The target was Killer protein from Gammaproteobacteria, possibly a single domain of it. Its site consisted of a helical surface and the adjoining loops, and the binder was a nanobody (VHH). All structures and binding effects described here were computed, and none was measured.

Target sequence: MIKSFKSKKLKQFNSGDTSKVAQAHKKKIEIILNALDTATSINDLDLPGLDLHSYAEYTPTRWSLKVSANYRIFFEWDGANVRNVDYDDPH

Starting nanobody: QLQLVESGGGLVQAGGSLRLSCTASGSTKAMGWFRQGPGKEREFVALIFPDSGITYYADSVKGRFTISRDNAKNTLYLQMNSLKSEDTAVYYCAARGKVAGRSEEVWGKGTRVTVSS

A model of the two together, with the target as the first chain:
């Protein structure tokens, strides 16, 4: 389950207000947020097309899932839940 | 090398049904269906989560399509009911599976579904 967000845009999206994200990304963001909320293990997030990636240099370990070529959703996994969900647009 | 082979595509009238199959040559974890319509980007259709076994569907197919898996046969299914013209696409099976101890992403070559009015 998702326990917290860093991204206000994604918090609003998860509450039903999708107006703050690009239209082209809405379907992918919806899939990713649902997967994050439903996952019972980190392996549940290793899904085709999402390119699960780990960043072990962070404490706790940071993870990401691909939205598009230039955008990823970042999060932390605590063994049961997802925390600090963030959205990075490196433009 | 893990291979995925789709079958069951064809021409069907609107309101009709088709069942797609995807057979894997080896052990898989996450599996799902994707599709690409004419002039469109590939889109998600349905997934089975590897550990929880929970199914997830795109809103456009929810209530009409059913994903299922037969682990004994290494086969993924997509039952498509109440087909619409917008369901016309090439349907792809995709999986995550271990190849030489690493998790790898594998895609089938696709099966074409055409829904006529």
């Amino acid at each position: 389950m998702i326990k917290s967000f860093k991204s206000k845009k994604l918090k609003q999206f998860n509450s039903g207000d999708t107006s703050k994200v690009a239209q082209a990304h809405k379907k992918k963001i919806e899939i990713i947020l649902n997967a994050l909320d439903t996952a019972t293990s980190i392996n549940d997030l290793d899904l085709p097309g999402l390119d699960l990636h780990s960043y072990a240099e962070y404490t706790p370990t940071r993870w990401s899932l691909k939205v598009s070529a230039n955008y990823r959703i970042f999060f932390e996994w605590d063994g049961a839940n997802v925390r600090n969900v963030d959205y990075d647009d490196p433009h | 090398q893990l291979q995925l082979v789709e079958s069951g595509g064809g021409l069907v009238q609107a309101g009709g049904s088709l069942r797609l199959s995807c057979t894997a040559s080896g052990s898989t974890k996450a599996m799902g269906w994707f599709r690409q319509g004419p002039g469109k980007e590939r889109e998600f259709v349905a997934l089975i989560f590897p550990d929880s076994g929970i199914t997830y569907y795109a809103d456009s197919v929810k209530g009409r399509f059913t994903i299922s898996r037969d682990n004994a046969k290494n086969t993924l299914y997509l039952q498509m009911n109440s087909l619409k013209s917008e369901d016309t696409a090439v349907y792809y099976c995709a999986a995550r599976g271990k190849v030489a101890g690493r998790s790898e992403e594998v895609w089938g070559k696709g099966t074409r579904v055409t829904v006529s009015s």

Residues were numbered sequentially along each chain, without an antibody numbering scheme. The site ran from target K27 to G49, with I31, N34, A35, T38, N43 and D44 among its helical residues, and A39 to S41 and D46 to G49 in loops. Each round mutated the working design, meaning the best nanobody so far, and was judged against it.

Round 1 made S103K, replacing a serine that hydrogen-bonded to target D46. Predicted affinity was about the same, and the mutation was not kept. The lysine lay against D46 and formed a salt bridge, which was apparently worth no more than the hydrogen bond.

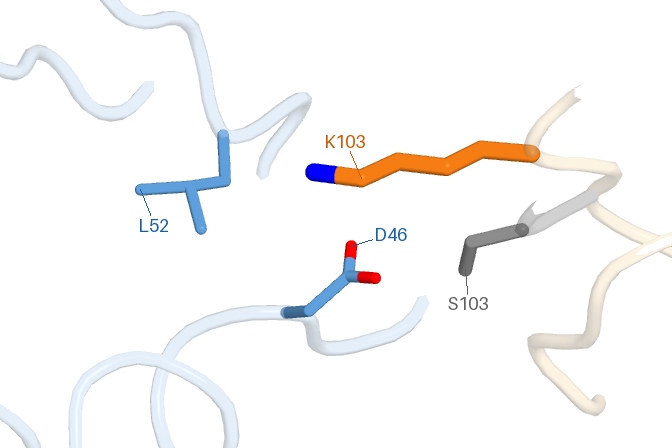
S103K near target D46 and L52, with the old side chain in gray, the new one in orange and target residues in blue. Each close-up shows one of several predicted models, with close polar atoms joined by dashes; the description keeps to bonds found in a majority of the models.

Round 2 combined P50S/D51M/Y56K. Binder P50 rested on target N43 and D44, D51 hydrogen-bonded to target S41 and through its backbone to D44, and Y56 covered target I31 and N34. The variant ranked lower and was dropped. It could not be placed reliably on the target, and no single mutation could be blamed.

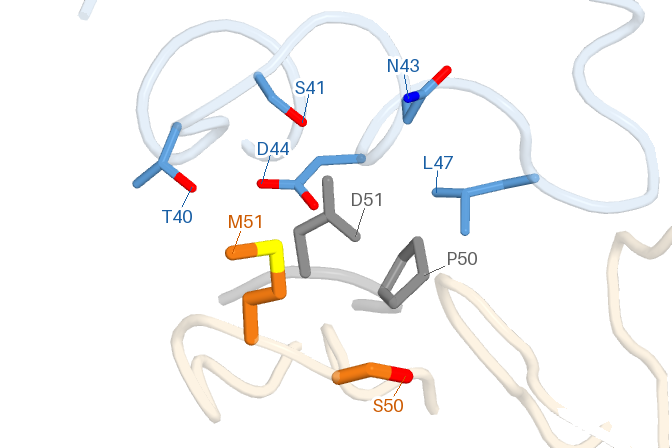
D51M and P50S with target T40, S41, N43, D44 and L47.

Round 3 tested P50S alone, removing the proline ring from target N43 and D44. The ranking hardly moved, so proline stayed. Serine only grazed those residues, and binder I54 lost contact with target T38. This tolerance suggested that the previous loss involved D51M, Y56K or the combination.

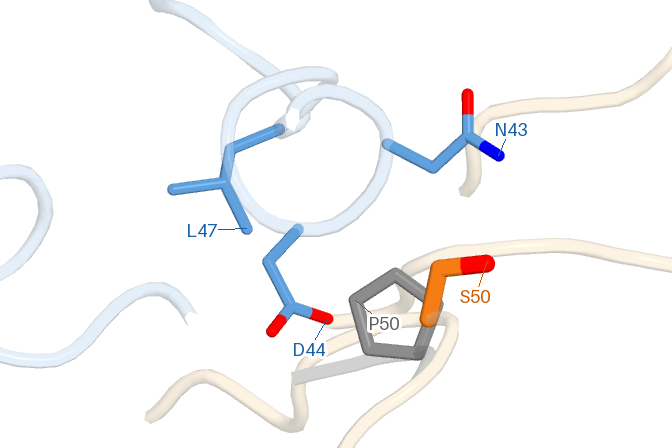
P50S beside target N43, D44 and L47.

Round 4 made S52G, at a serine that hydrogen-bonded to target D44 through both backbone and side chain. The mutation was expected to hurt and was set aside. No dependable bound structure emerged, but glycine lacks the hydroxyl and loosens a loop, and either could have mattered.

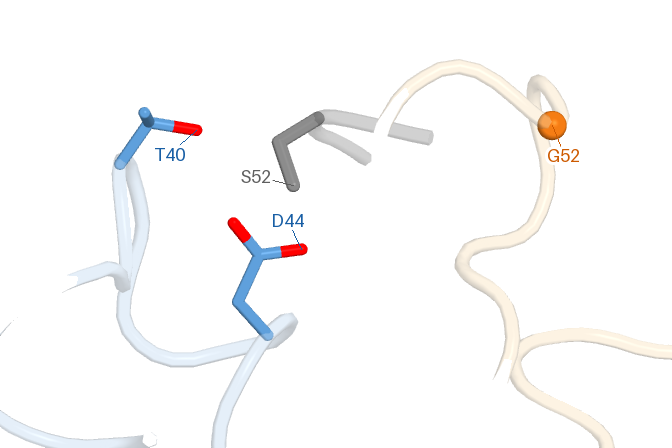
S52G laid onto the earlier design's pose, near target T40 and D44.

Round 5 returned to the serine bonded to target D46, with S103H. The variant ranked about level with the working design, which was retained. Histidine scarcely reached D46, implying that the original hydrogen bond contributed little.

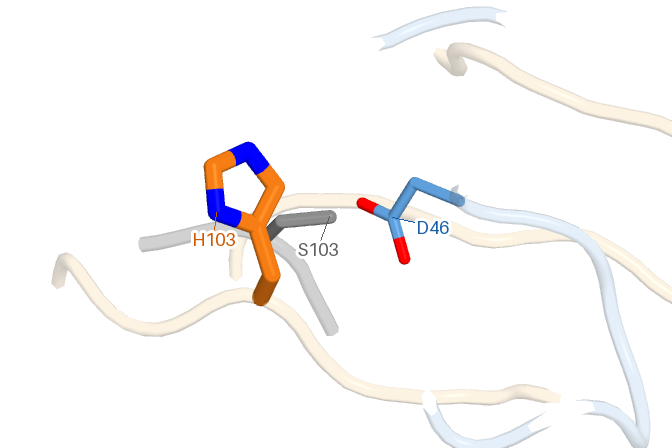
S103H next to target D46.

Round 6 tried R96T. The arginine stretched across target D46, L47 and P48 and formed a salt bridge with D46. The variant was expected to be a weaker binder and was discarded. Its placement was uncertain, though a short, neutral threonine probably could replace neither the reach nor the charge.

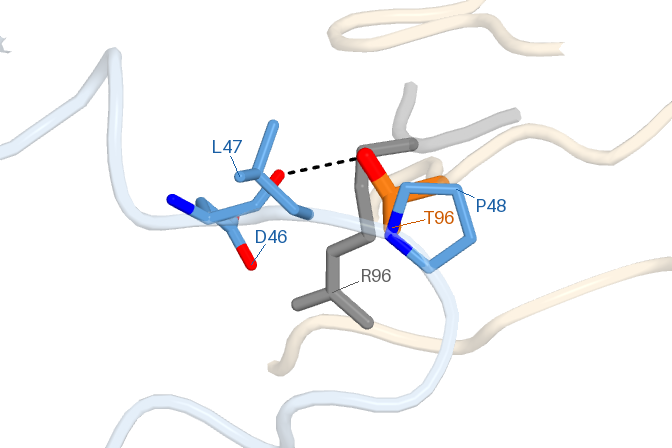
R96T with target D46, L47 and P48.

Round 7 reversed a charge with D51K. The aspartate hydrogen-bonded to target S41 and D44, but also held its negative charge near that of D44. Predicted affinity was lower, and aspartate stayed. Without a trustworthy pose, one could only infer that the aspartate's fit outweighed any relief from repulsion.

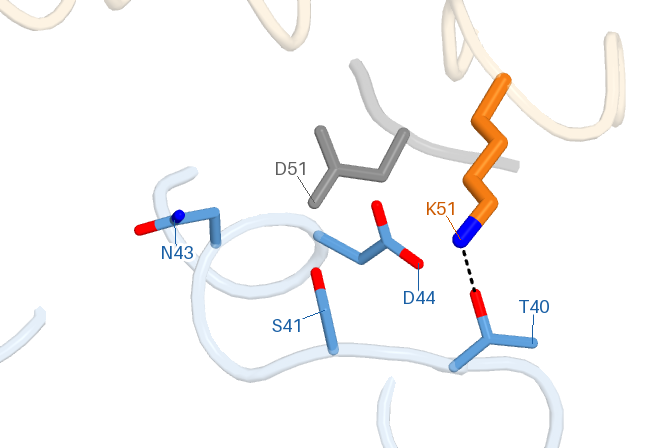
D51K among target T40, S41, N43 and D44.

Round 8 made D51S, offering target S41 and D44 a small, neutral partner in place of the same aspartate. By the model, this variant was less likely to bind, and it was not adopted. Its contacts could not be assigned with confidence, but the result suggested that lysine's size and positive charge were not the whole problem.

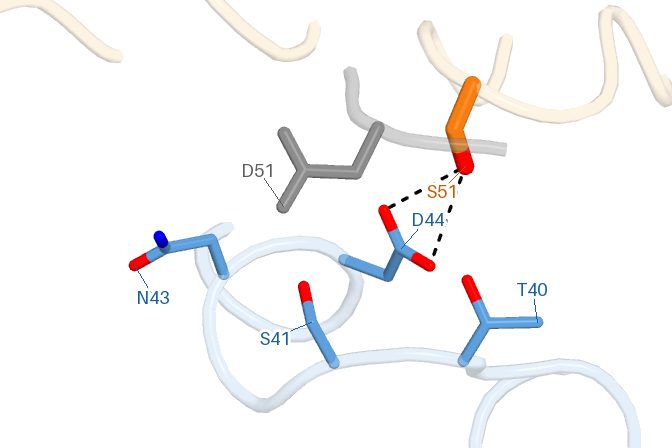
D51S among target T40, S41, N43 and D44.

Round 9 shortened an acid with E105D. The glutamate leaned on target P48 and hydrogen-bonded to the backbone of target G49. The variant ranked higher and became the working design. Aspartate preserved both interactions, and binder A30 gained contact with P48, so the shorter side chain may have let this target loop settle closer.

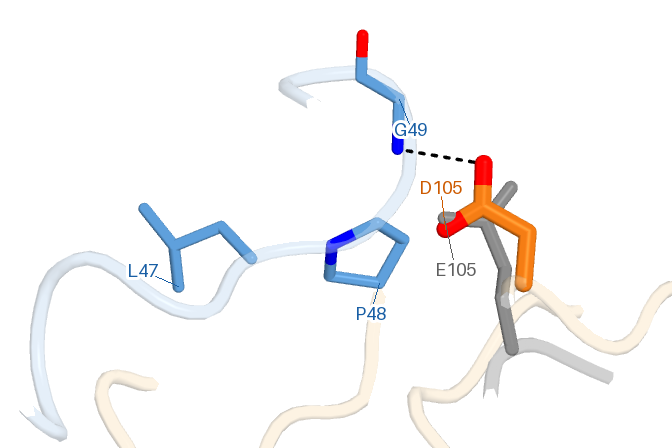
E105D beside target L47, P48 and G49.

Round 10 repeated D51S on the new background, where the aspartate both touched and hydrogen-bonded to target S41 and kept its backbone bond to target D44. Predicted affinity was far lower, and the mutation was rejected. Serine bonded to D44 through backbone and side chain but let go of S41. Binder S52 lost its contact with target T40 and its backbone bond to D44, while binder A30 left target P48. The aspartate seemed to organize its neighbors as well as hold S41.

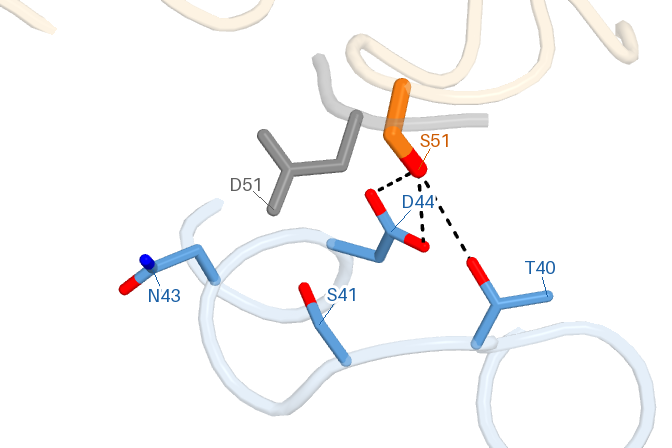
D51S with target T40, S41, N43 and D44.

Round 11 combined P50L/D51N/Y56K. The proline touched target D44, the aspartate linked target S41 and D44, and the tyrosine lay on target I31 and N34, hydrogen-bonding to the latter. The variant ranked far lower and was dropped. It had no reliable pose, and the three effects could not be separated.

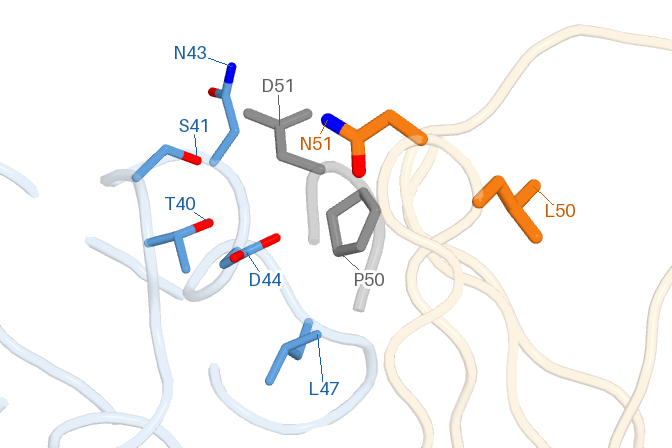
D51N and P50L laid onto the earlier design's pose, near target T40, S41, N43, D44 and L47.

Round 12 made F49M, replacing a ring that sat against target A35, T38, D44 and L47. The mutation was expected to help and was carried forward. Methionine contacted target A35, A39 and D44. Binder Y56 left target I31, met A35, and hydrogen-bonded to T38 and the backbone of N34. A flexible hydrophobic chain probably followed this surface better than a rigid ring.

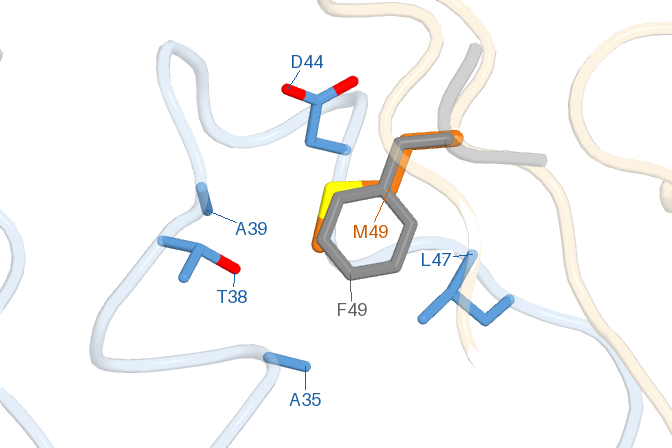
F49M with target A35, T38, A39, D44 and L47.

Round 13 tried P50T, at the proline resting on target N43 and D44. The variant was expected to be a much weaker binder, so proline remained. Threonine made no lasting target contact. Binder M49 shifted from target A35 and A39 to target L47, and binder F34 lost target P48. Since serine had been tolerated earlier, threonine's branching may have distorted the loop, or the proline may have mattered more beside M49.

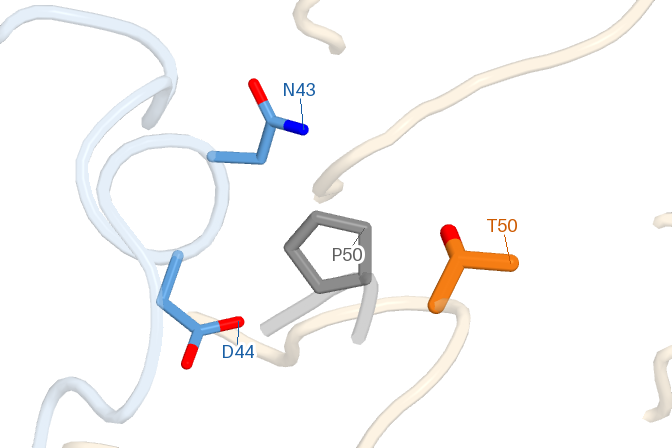
P50T beside target N43 and D44.

Round 14 made A100G, at an alanine with no persistent contact with the target. Predicted affinity was essentially unchanged, and alanine was retained. Glycine also stayed clear of the target, consistent with a position outside the interface.

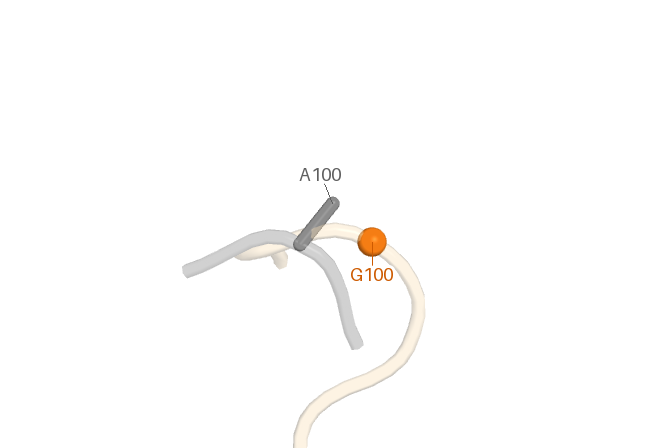
A100G, with no target residue close enough to be drawn.

Round 15 introduced Y56I. The tyrosine covered target N34 and A35 and hydrogen-bonded to target T38 and the N34 backbone. The model rated the variant more likely to bind, and it became the working design. Isoleucine still touched N34 and A35 without those hydrogen bonds, and binder E43 gained a salt bridge to target K27. Compact nonpolar packing apparently suited this helix better than a large polar ring.

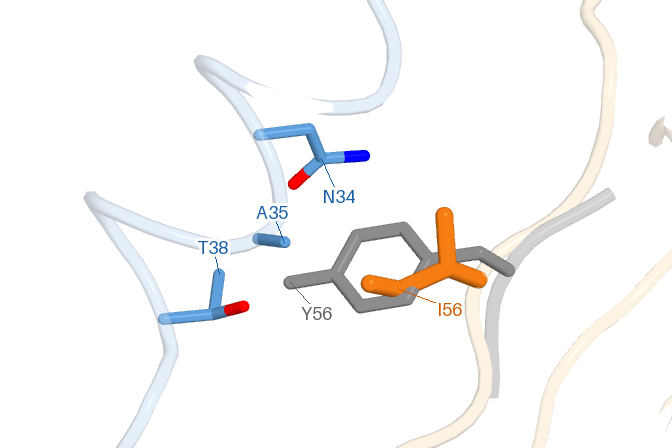
Y56I against target N34, A35 and T38.

Round 16 combined I56L/G97F/D105E. The isoleucine touched target N34 and A35, the glycine had no stable target partner, and the aspartate engaged target P48 and the G49 backbone. Predicted affinity was higher, and all three mutations were kept. Leucine extended the packing to target I31, phenylalanine found no consistent target contact, and glutamate made the same contacts as aspartate. The added packing was one possible reason, but no mutation was isolated, and the return to glutamate could not be counted as a gain in itself.

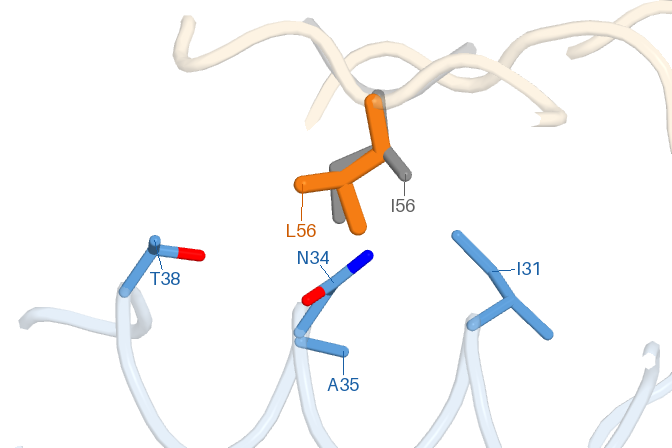
I56L against target I31, N34, A35 and T38.

Round 17 made S52Y, where the serine touched target T40 and held target D44 by backbone and side-chain hydrogen bonds. The variant ranked lower and was set aside. Tyrosine merely brushed T40 and lost the bonds to D44. Binder P50 and D51 both lost target N43, although binder M49 picked up target L47. Together with S52G, this pointed to a need for a small hydroxyl-bearing residue.

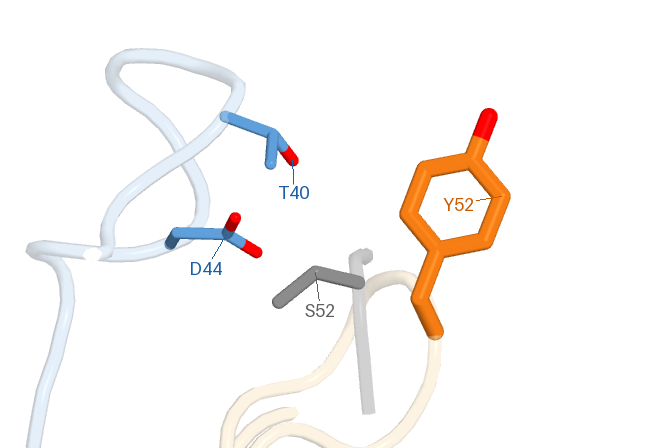
S52Y near target T40 and D44.

Round 18 tried E105K, at the glutamate that lay on target P48 and bonded to the G49 backbone. The mutation was expected to hurt badly and was not kept. Lysine made only glancing contact with G49, which binder F34 now touched. Either acid could accept a hydrogen bond from a backbone amide, whereas lysine could not, a likely reason for the loss.

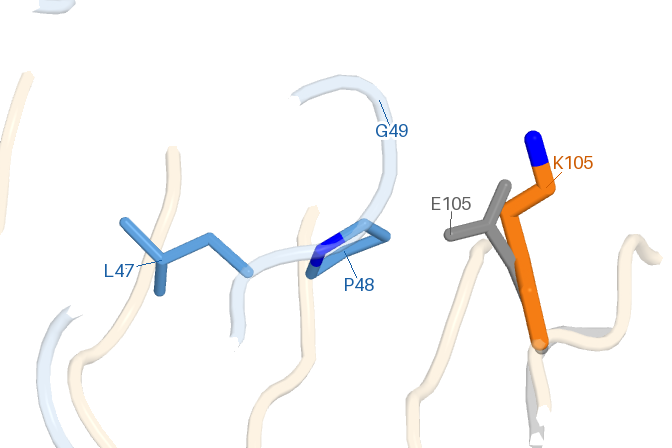
E105K beside target L47, P48 and G49.

Round 19 combined M49N/D51R/S52Y. The methionine contacted target A35, A39 and D44, the aspartate bonded to target S41, N43 and D44, and the serine engaged target T40 and D44. By the model, the variant was far less likely to bind, and it was discarded. Asparagine hydrogen-bonded to D44 but left both alanines, arginine hardly reached D44, and tyrosine had no steady partner. Binder P50 also lost target N43 and D44. The loop appeared to have largely disengaged, although each mutation's share was unknown.

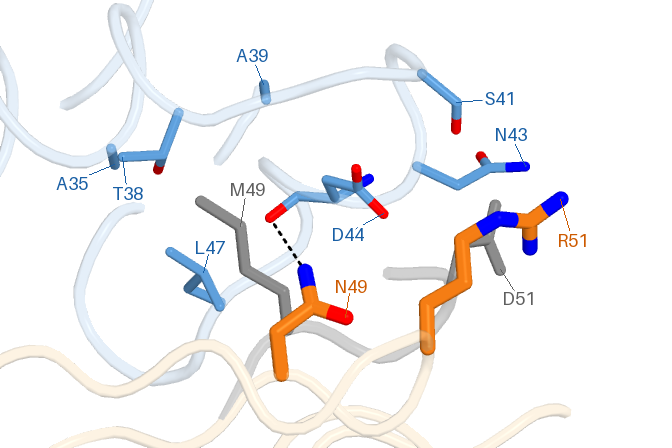
M49N and D51R with target A35, T38, A39, S41, N43, D44 and L47.

The best design overall came from round 16. It differed from the start by F49M/Y56L/G97F, ranked far higher, and had a confidently predicted interface.

Final nanobody: QLQLVESGGGLVQAGGSLRLSCTASGSTKAMGWFRQGPGKEREFVALIMPDSGITLYADSVKGRFTISRDNAKNTLYLQMNSLKSEDTAVYYCAARFKVAGRSEEVWGKGTRVTVSS

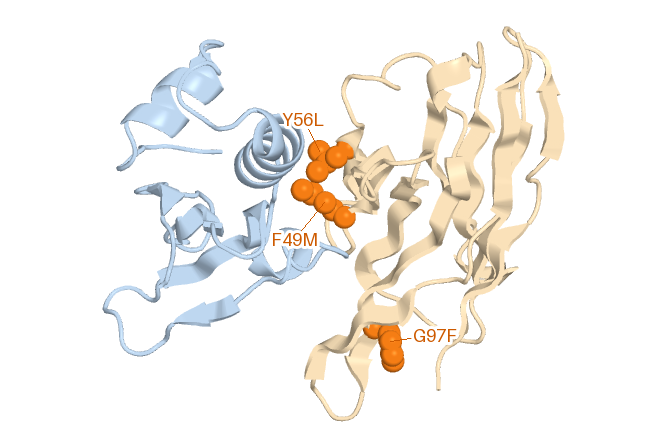
The whole final complex, with the target in pale blue, the binder in pale orange and side chains that differ from the start as orange spheres.

The predictions favored a binder that held three parts of this target. Along the helix and its end, from target I31 to A39, they preferred nonaromatic hydrophobic side chains: methionine at binder position 49, and leucine or isoleucine at 56. Around target T40 to D44, they favored the short hydrogen-bonding residues D51 and S52, with proline the safest choice at 50. At the target loop from D46 to G49, they favored the long, positive R96 and an acid at binder position 105. The substitutions tried at binder positions 100 and 103 made little difference. The changes to avoid, by the model, were threonine at 50 or 96, glycine or tyrosine at 52, lysine at 105, and replacing D51 merely because it sat near a like charge.